An arginine on a helix of this Rhodobacterales phage tail protein stands out in a binding site otherwise rich in alanine, glycine and threonine. The binder is a nanobody, and both chains are numbered sequentially, with no antibody numbering scheme.

Target sequence: MTQLVLNALTDHYNRLRLQCYVVPGITQADGGPLEIYYDPPTNAQGNEIQTRAKGNTALTTLYTVLLLAKDKDGNRLFDDSAGTVQALTENVPGRVLTGIAAAIMTFSDGAKLGNSSSPAPTPDLSTG

Starting nanobody: QVKLEESGGGLVQAGGSLRLSCAASGSTSGINVMGWFRQAPGKEREFVADIFFVFNAIYYADSVKGRFTIYRDNYKNTVYLQMNSLKPEDTAVYYCNARKLRINAEYWGQGTQVTVSS

Predicted structure:
């Protein structure tokens, strides 16, 4: 029973690997949108993030992105070097970093969360 | 469909206070962020404040830091913007915004006018 349940949970997790978040308003050098890939966060990853962040919200978002963000091939985008931490802290707007972290942490199983947007007023969407 | 209903705008003297409210209804599952933008006549819409639900992370535009406070009702998809020490340059239509970040969906309210007289 224990092993059968663990296999089912693990199989479910493996089907959900490599989710994609498209970062609004940012393009890559090739002109395509900036895409951040991630696996659904595990308890071990959550524990590591909490340990590094020590309850600081800005550090929680930083370490969520640093540890969980991946490229399309499943490789981590960022290493743990002081230079990478400094660049993410100093050269990336905190709101952008938090948006990426929030997308990773609010993952929903197997789901399109509704594709229809209905702009009632005509918003100006030229923000990045 | 997500529907956003704003309230609380009006006319106030400089130095005064207003509280804006925005209630989200409809297909609200997956909303990660709610916040406020504003647009003054002849200007582009600008960010004012938002709150990320997962982290309770809050961001303000530099022009409103220390004067405005965004917060949410823990039991509803409702956010508030408490605006203190209002200045004539805060005069604008204020728009509620909600986003489902994972699918890049964005929803806007109709706007509420805030007018600060000198």
């Amino acid at each position: 029973m224990t092993q059968l349940v663990l296999n089912a949970l693990t199989d479910h997790y493996n089907r959900l690997r490599l989710q994609c978040y498209v970062v609004p308003g940012i393009t890559q050098a090739d002109g395509g949108p900036l895409e951040i890939y991630y696996d659904p966060p595990t308890n071990a990853q959550g524990n590591e993030i909490q340990t590094r962040a020590k309850g600081n919200t800005a550090l929680t978002t930083l370490y969520t992105v640093l540890l969980l963000a991946k490229d399309k091939d499943g490789n981590r985008l960022f290493d743990d070097s002081a230079g990478t931490v400094q660049a993410l802290t100093e050269n990336v707007p905190g709101r952008v970093l938090t948006g990426i972290a929030a997308a990773i942490m609010t993952f929903s199983d197997g789901a399109k969360l509704g594709n229809s947007s209905s702009p009632a007023p005509t918003p100006d969407l030229s923000t990045g | 469909q997500v529907k956003l209903e704003e309230s609380g705008g009006g006319l106030v003297q400089a130095g005064g206070s207003l509280r804006l409210s925005c209630a989200a209804s409809g297909s609200t599952s997956g909303i990660n962020v709610m916040g406020w933008f504003r647009q003054a006549p002849g200007k582009e819409r600008e960010f004012v404040a938002d709150i990320f639900f997962v982290f309770n992370a809050i961001y303000y535009a530099d022009s409103v830091k220390g004067r405005f406070t965004i917060y949410r009702d823990n039991y509803k998809n409702t956010v508030y913007l408490q605006m203190n020490s209002l200045k004539p340059e805060d005069t604008a239509v204020y728009y509620c915004n909600a986003r489902k970040l994972r699918i890049n969906a964005e929803y806007w309210g109709q706007g509420t006018q805030v007018t600060v007289s000198s």

That arginine, target R95, forms a salt bridge with binder D50 and lies against binder F47, F52 and Y59. Every structure and effect here is computed by comparing modelled interfaces, and none is measured. Each step makes substitutions in the baseline, the best nanobody so far.

## Step 1: positions 55 and 59

Hypothetically, would F55->Y with Y59->Q make this binder worse or better at binding the target?

Prediction: Far worse, so the baseline stays. In CDR2, F55 lies against target T60, T61, A101, A102 and M105, while Y59 covers target G94, R95 and T98, hydrogen bonding to the G94 backbone and to T98. The variant cannot be placed reliably. A hydroxyl may be unwelcome in the largely nonpolar first patch, or the second may need a ring.

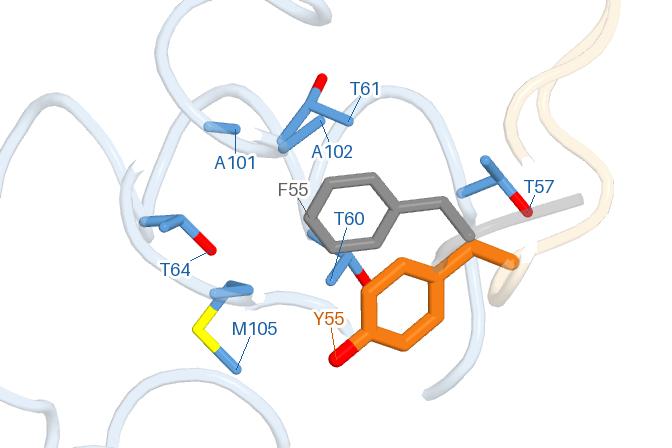
F55->Y, laid onto the earlier pose, near target T61, A102 and M105, with the old side chain gray, the new one orange and target residues blue. These views use one predicted model apiece and draw its polar contacts as dashes; a bond that most other predictions lack is treated as absent in the text.

## Step 2: positions 57 and 102

Does modelled binding survive A57->S with R102->S intact?

Prediction: Yes, and it improves; both enter the baseline. CDR2 position 57 only grazes target T57 and T98 with either residue. In CDR3, R102 hydrogen bonds to target Y38 and the S108 backbone and rests on F107. Serine instead bonds to the T106 backbone and nestles against F107 and S108, and the pose shifts. A shorter side chain may let the loop settle better, though this pair cannot assign credit.

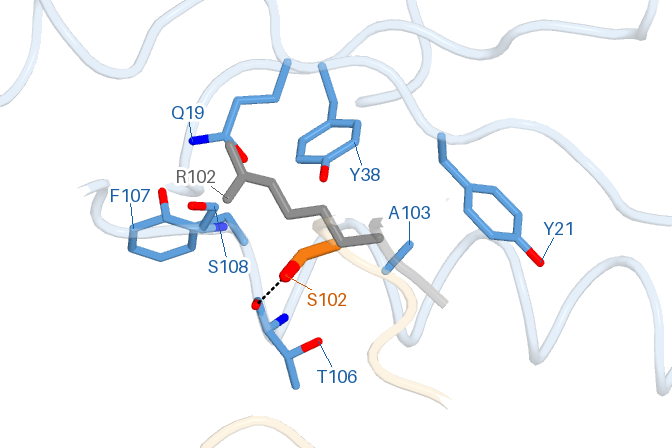
R102->S beside target Y38, T106, F107 and S108.

## Step 3: positions 59 and 103

Is Y59->F with I103->M expected to strengthen or weaken the complex?

Prediction: It strengthens it, and both are kept. F59 still covers target G94, R95 and T98 without tyrosine's hydrogen bonds, suggesting that the ring is what matters. In CDR3, I103 merely brushes target S108, L113 and G114, whereas the longer, flexible methionine rests on N115. Either substitution could supply the gain.

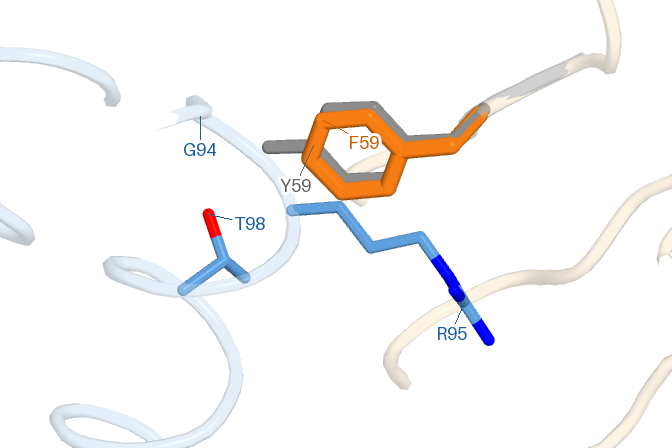
Y59->F against target G94, R95 and T98.

## Step 4: positions 52 and 104

Does the variant with F52->Y and N104->D gain or lose predicted affinity?

Prediction: It loses a great deal and is dropped. CDR2 position 52 touches target R95, T98 and G99 with either ring. In CDR3, N104 hydrogen bonds to the backbone of target C20 and V22, but aspartate leaves that strand and just skims S117. Unlike asparagine, its side chain cannot donate hydrogen bonds, a plausible cause, although the added hydroxyl at 52 may also cost something. New contacts from binder Y107 to target S116 and S117 do not compensate.

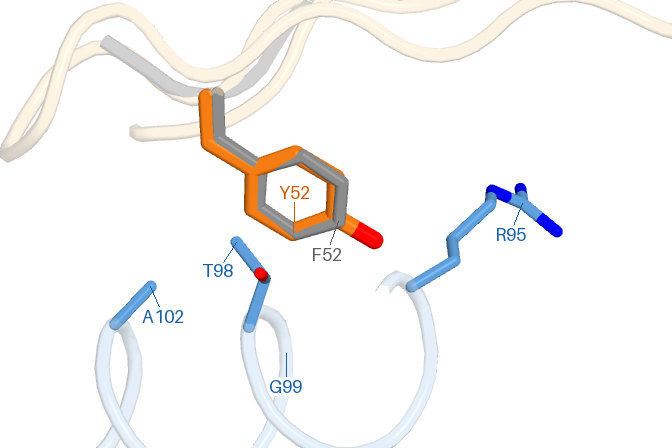
F52->Y beside target R95, T98, G99 and A102.

## Step 5: positions 99 and 102

Should R99->S with S102->L be considered a gain-of-binding variant in the model?

Prediction: No, it loses binding heavily, and the baseline stands. Binder R99, in CDR3, sits near the like charge of target R95, so removing it looks helpful. However, leucine at 102 cannot offer serine's hydroxyl to the target T106 backbone and may crowd F107. With no dependable pose for the variant, the substitutions cannot be judged separately.

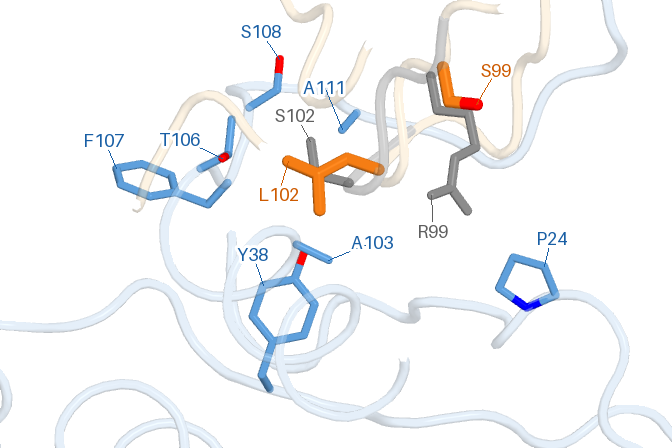
S102->L and R99->S, with target P24, T106, F107 and S108.

## Step 6: positions 52 and 104

If I introduce F52->H with N104->F, does predicted binding go down?

Prediction: Yes, it drops sharply, and neither is kept. The model finds no convincing arrangement. Histidine offers a smaller, more polar ring to target R95, T98 and G99, while phenylalanine's side chain cannot hydrogen bond to the C20 and V22 backbone. Either could be responsible.

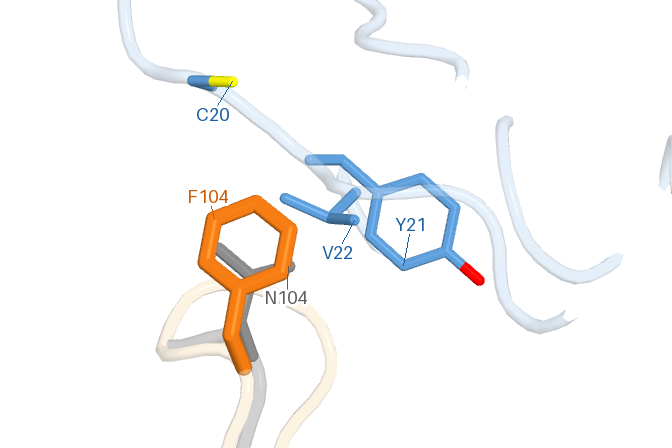
N104->F, laid onto the earlier pose, beside target C20, Y21 and V22.

## Step 7: positions 55 and 107

Would F55->I with Y107->N make modelled binding worse or better?

Prediction: Much worse, so the baseline holds. Isoleucine keeps the contacts of F55 with target A101 and A102 and adds T98 and M105, although binder F52 slips off target R95. In CDR3, Y107 hydrogen bonds to the backbone of target G114 and N115, whereas the shorter asparagine hardly reaches S116, S117 and S118. Losing either aromatic side chain may loosen the fit.

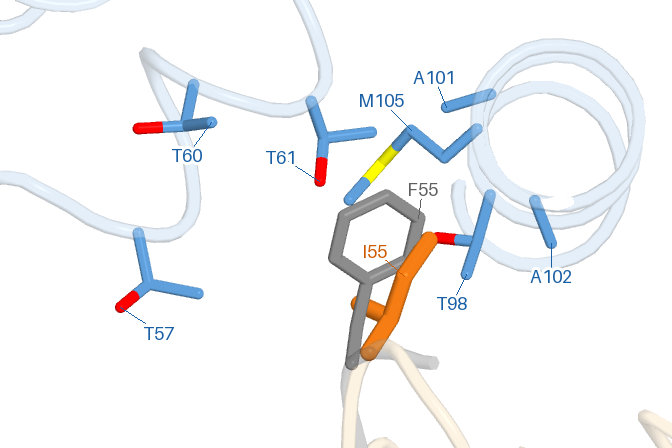
F55->I among target T98, A101, A102 and M105.

## Step 8: position 30

Does computed binding survive G30->H intact?

Prediction: Yes, it is about the same, and the baseline keeps glycine. Neither residue at this CDR1 position touches the target consistently, which probably explains the tolerance.

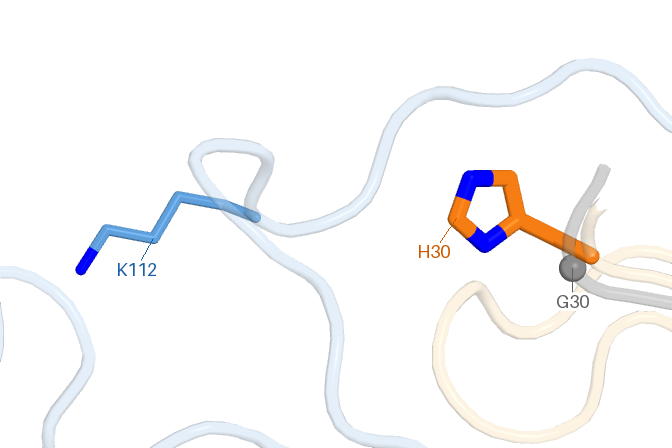
G30->H, shown with target K112.

## Step 9: position 54

Does V54->F strengthen or weaken the modelled complex?

Prediction: It strengthens it and joins the baseline. In CDR2, valine touches target A102 and T106, while phenylalanine lies across M105 and T106. Binder Y107 also gains contact with target S116. The broad ring probably covers the methionine and the threonine's methyl group better than valine can.

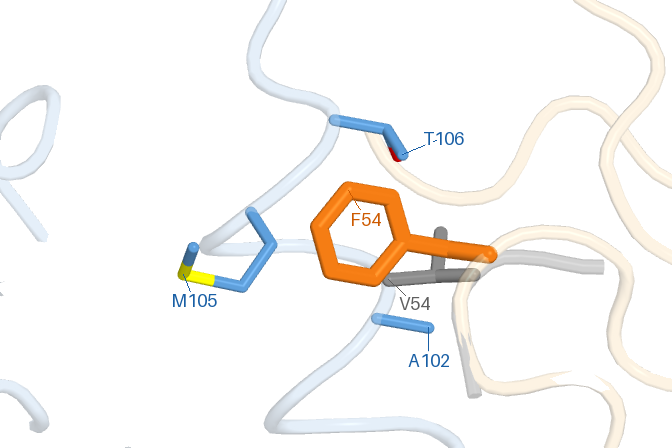
V54->F beside target A102, M105 and T106.

## Step 10: positions 27 and 103

Does the variant with S27->E and M103->L gain or lose computed affinity?

Prediction: Neither; affinity is essentially unchanged, and the baseline stays. CDR1 position 27 makes no lasting target contact either way. Leucine only brushes target S108 and N115, where methionine rests on N115. Binder Q39, K100 and Y107 also lose contacts with target P123, N115 and S116, respectively. The contacts do not explain why this costs so little.

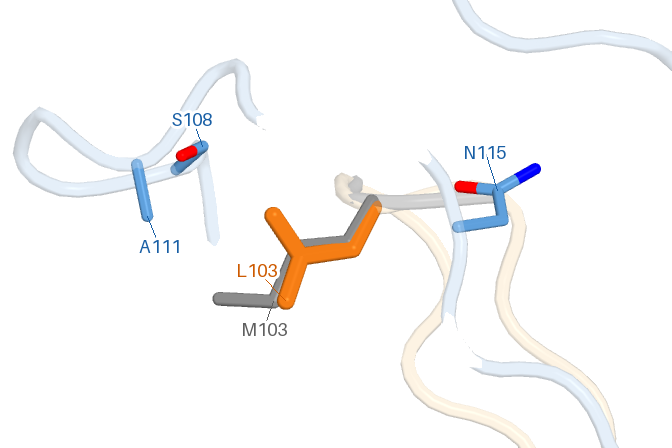
M103->L near target S108, A111 and N115.

## Step 11: positions 32 and 54

Is N32->Y with F54->K expected to be a gain-of-binding variant?

Prediction: No, it loses much binding and is set aside. In CDR1, N32 hydrogen bonds to target T106. Tyrosine bonds to Y21 instead and presses against A102, A103 and T106, while K54 brings a charge to nonpolar A102 and M105. The pose shifts, and binder Q39, R45 and K100 let go of target P123, P121 and N115. Bulk, charge or both may be responsible.

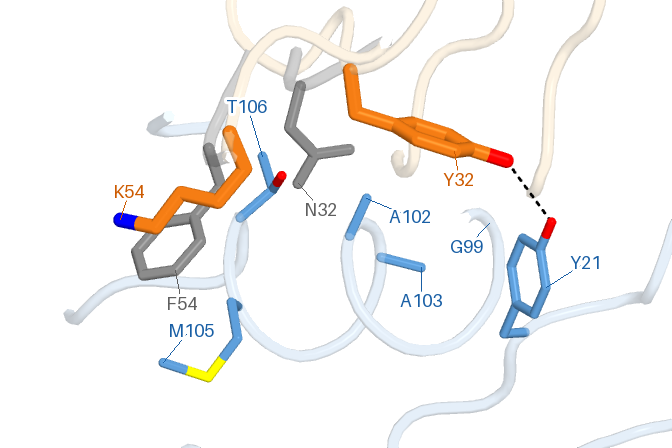
N32->Y and F54->K near target Y21, A102, M105 and T106.

## Step 12: position 102

If I introduce S102->R, does modelled binding go down?

Prediction: Yes, steeply, so serine stays. Serine hydrogen bonds to the backbone of target T106 and S108. Arginine bonds to Y38 and the backbone of A103 and T106, but binder K100, N104 and Y107 lose contacts with target N115, Y21 and S116. Its bulk apparently disturbs the rest of CDR3, which supports serine as a source of the gain in step 2.

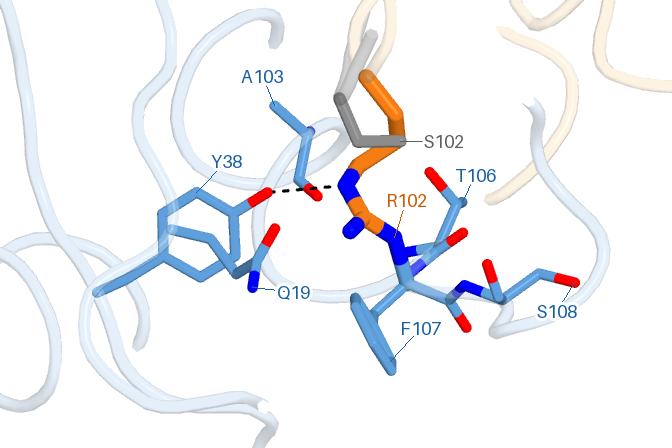
S102->R among target Y38, A103, T106 and F107.

## Step 13: positions 104 and 107

Hypothetically, would N104->Y with Y107->F make binding worse or better?

Prediction: Far worse, and neither is carried forward. N104 hydrogen bonds to the backbone of target C20 and V22, and Y107 to that of S116. The variant removes the amide and the hydroxyl that probably make these bonds, and it has no trustworthy pose. Their separate costs are unknown.

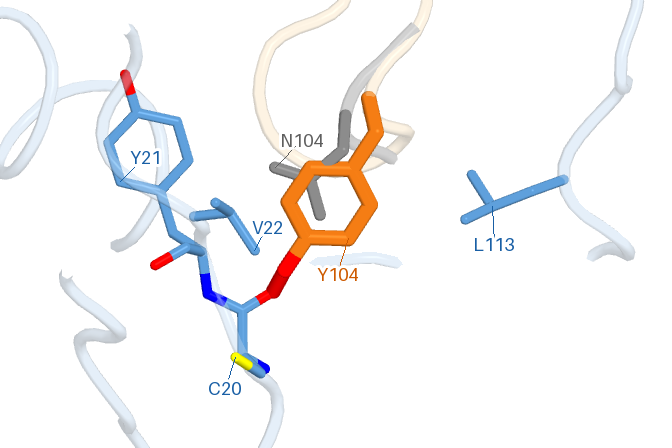
N104->Y beside target C20, Y21 and V22.

## Step 14: position 32

Does predicted binding survive N32->Y alone?

Prediction: No, it weakens greatly, and asparagine stays. Tyrosine again trades the hydrogen bond to target T106 for one to Y21, and the pose shifts. Binder R99 and L101 gain contacts, but F54 leaves target T106 and K100 loses its bond to N115. The ring seems too large here, and it could account for the loss in step 11 without the lysine.

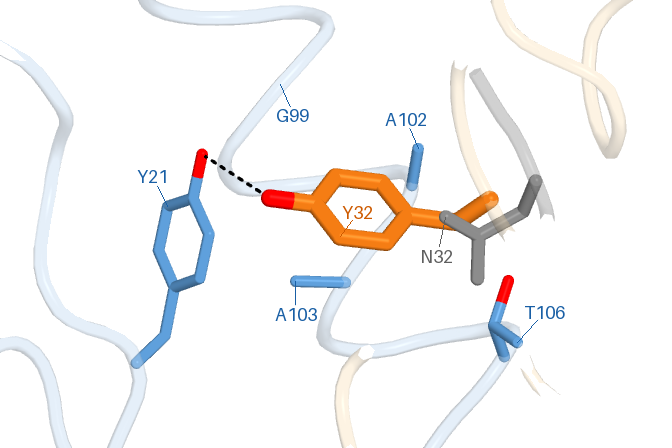
N32->Y near target Y21 and T106.

## Step 15: position 102

Is S102->N expected to strengthen or weaken the complex?

Prediction: It weakens it, so serine remains. Asparagine keeps the hydrogen bond to the target T106 backbone and the contact with F107, but loses the bond to S108. Binder K100 and M103 also part from target N115. Even a modestly larger polar residue seems to fit less well.

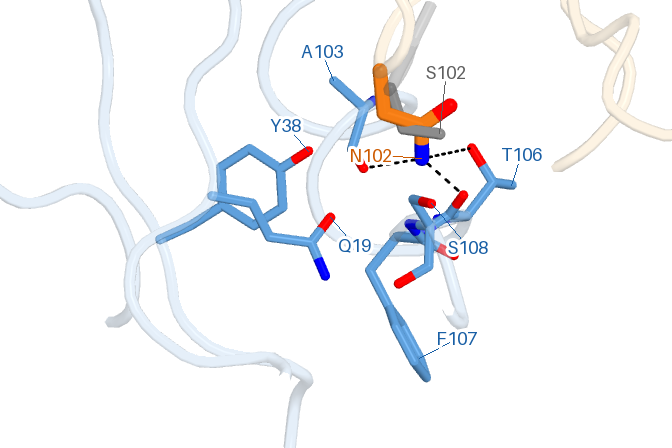
S102->N beside target T106, F107 and S108.

## What the predictions favor

The best design is the baseline from step 9, carrying V54->F, A57->S, Y59->F, R102->S and I103->M. It has a confidently modelled interface and is predicted to bind far better than the start.

Final nanobody: QVKLEESGGGLVQAGGSLRLSCAASGSTSGINVMGWFRQAPGKEREFVADIFFFFNSIFYADSVKGRFTIYRDNYKNTVYLQMNSLKPEDTAVYYCNARKLSMNAEYWGQGTQVTVSS

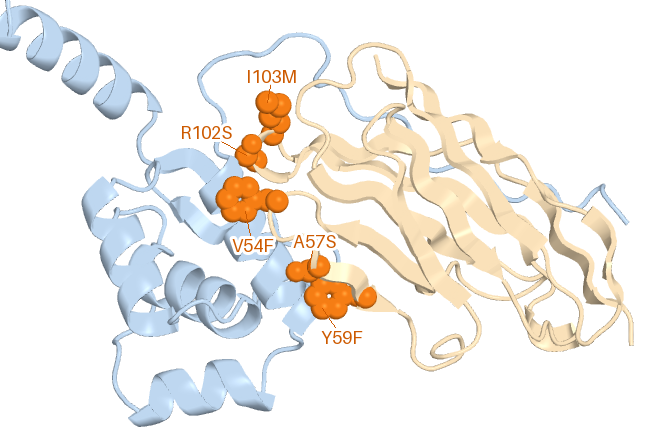
The final complex, with the target pale blue, the binder pale orange and side chains that differ from the start as orange spheres.

Along the target helix from G94 to T106, the predictions favor nonpolar rings: phenylalanine at binder positions 52, 54, 55 and 59, beside the untested salt bridge from D50 to target R95. Of these, only 54 is tested alone.

Elsewhere they favor well-fitted hydrogen bonds. The clearest cases are a small serine at 102 for the target T106 and S108 backbone, and asparagine at 32 for T106. Paired substitutions also point to asparagine at 104 for the C20 and V22 backbone, and tyrosine at 107 for the loop around S116. Positions 27, 30 and 103 appear more tolerant.

The predictions argue against bulk at 32 and 102 and, less certainly, against more polar residues in place of the CDR2 phenylalanines. Above all, they disfavor substitutions that win local contacts while unseating the rest of the nanobody.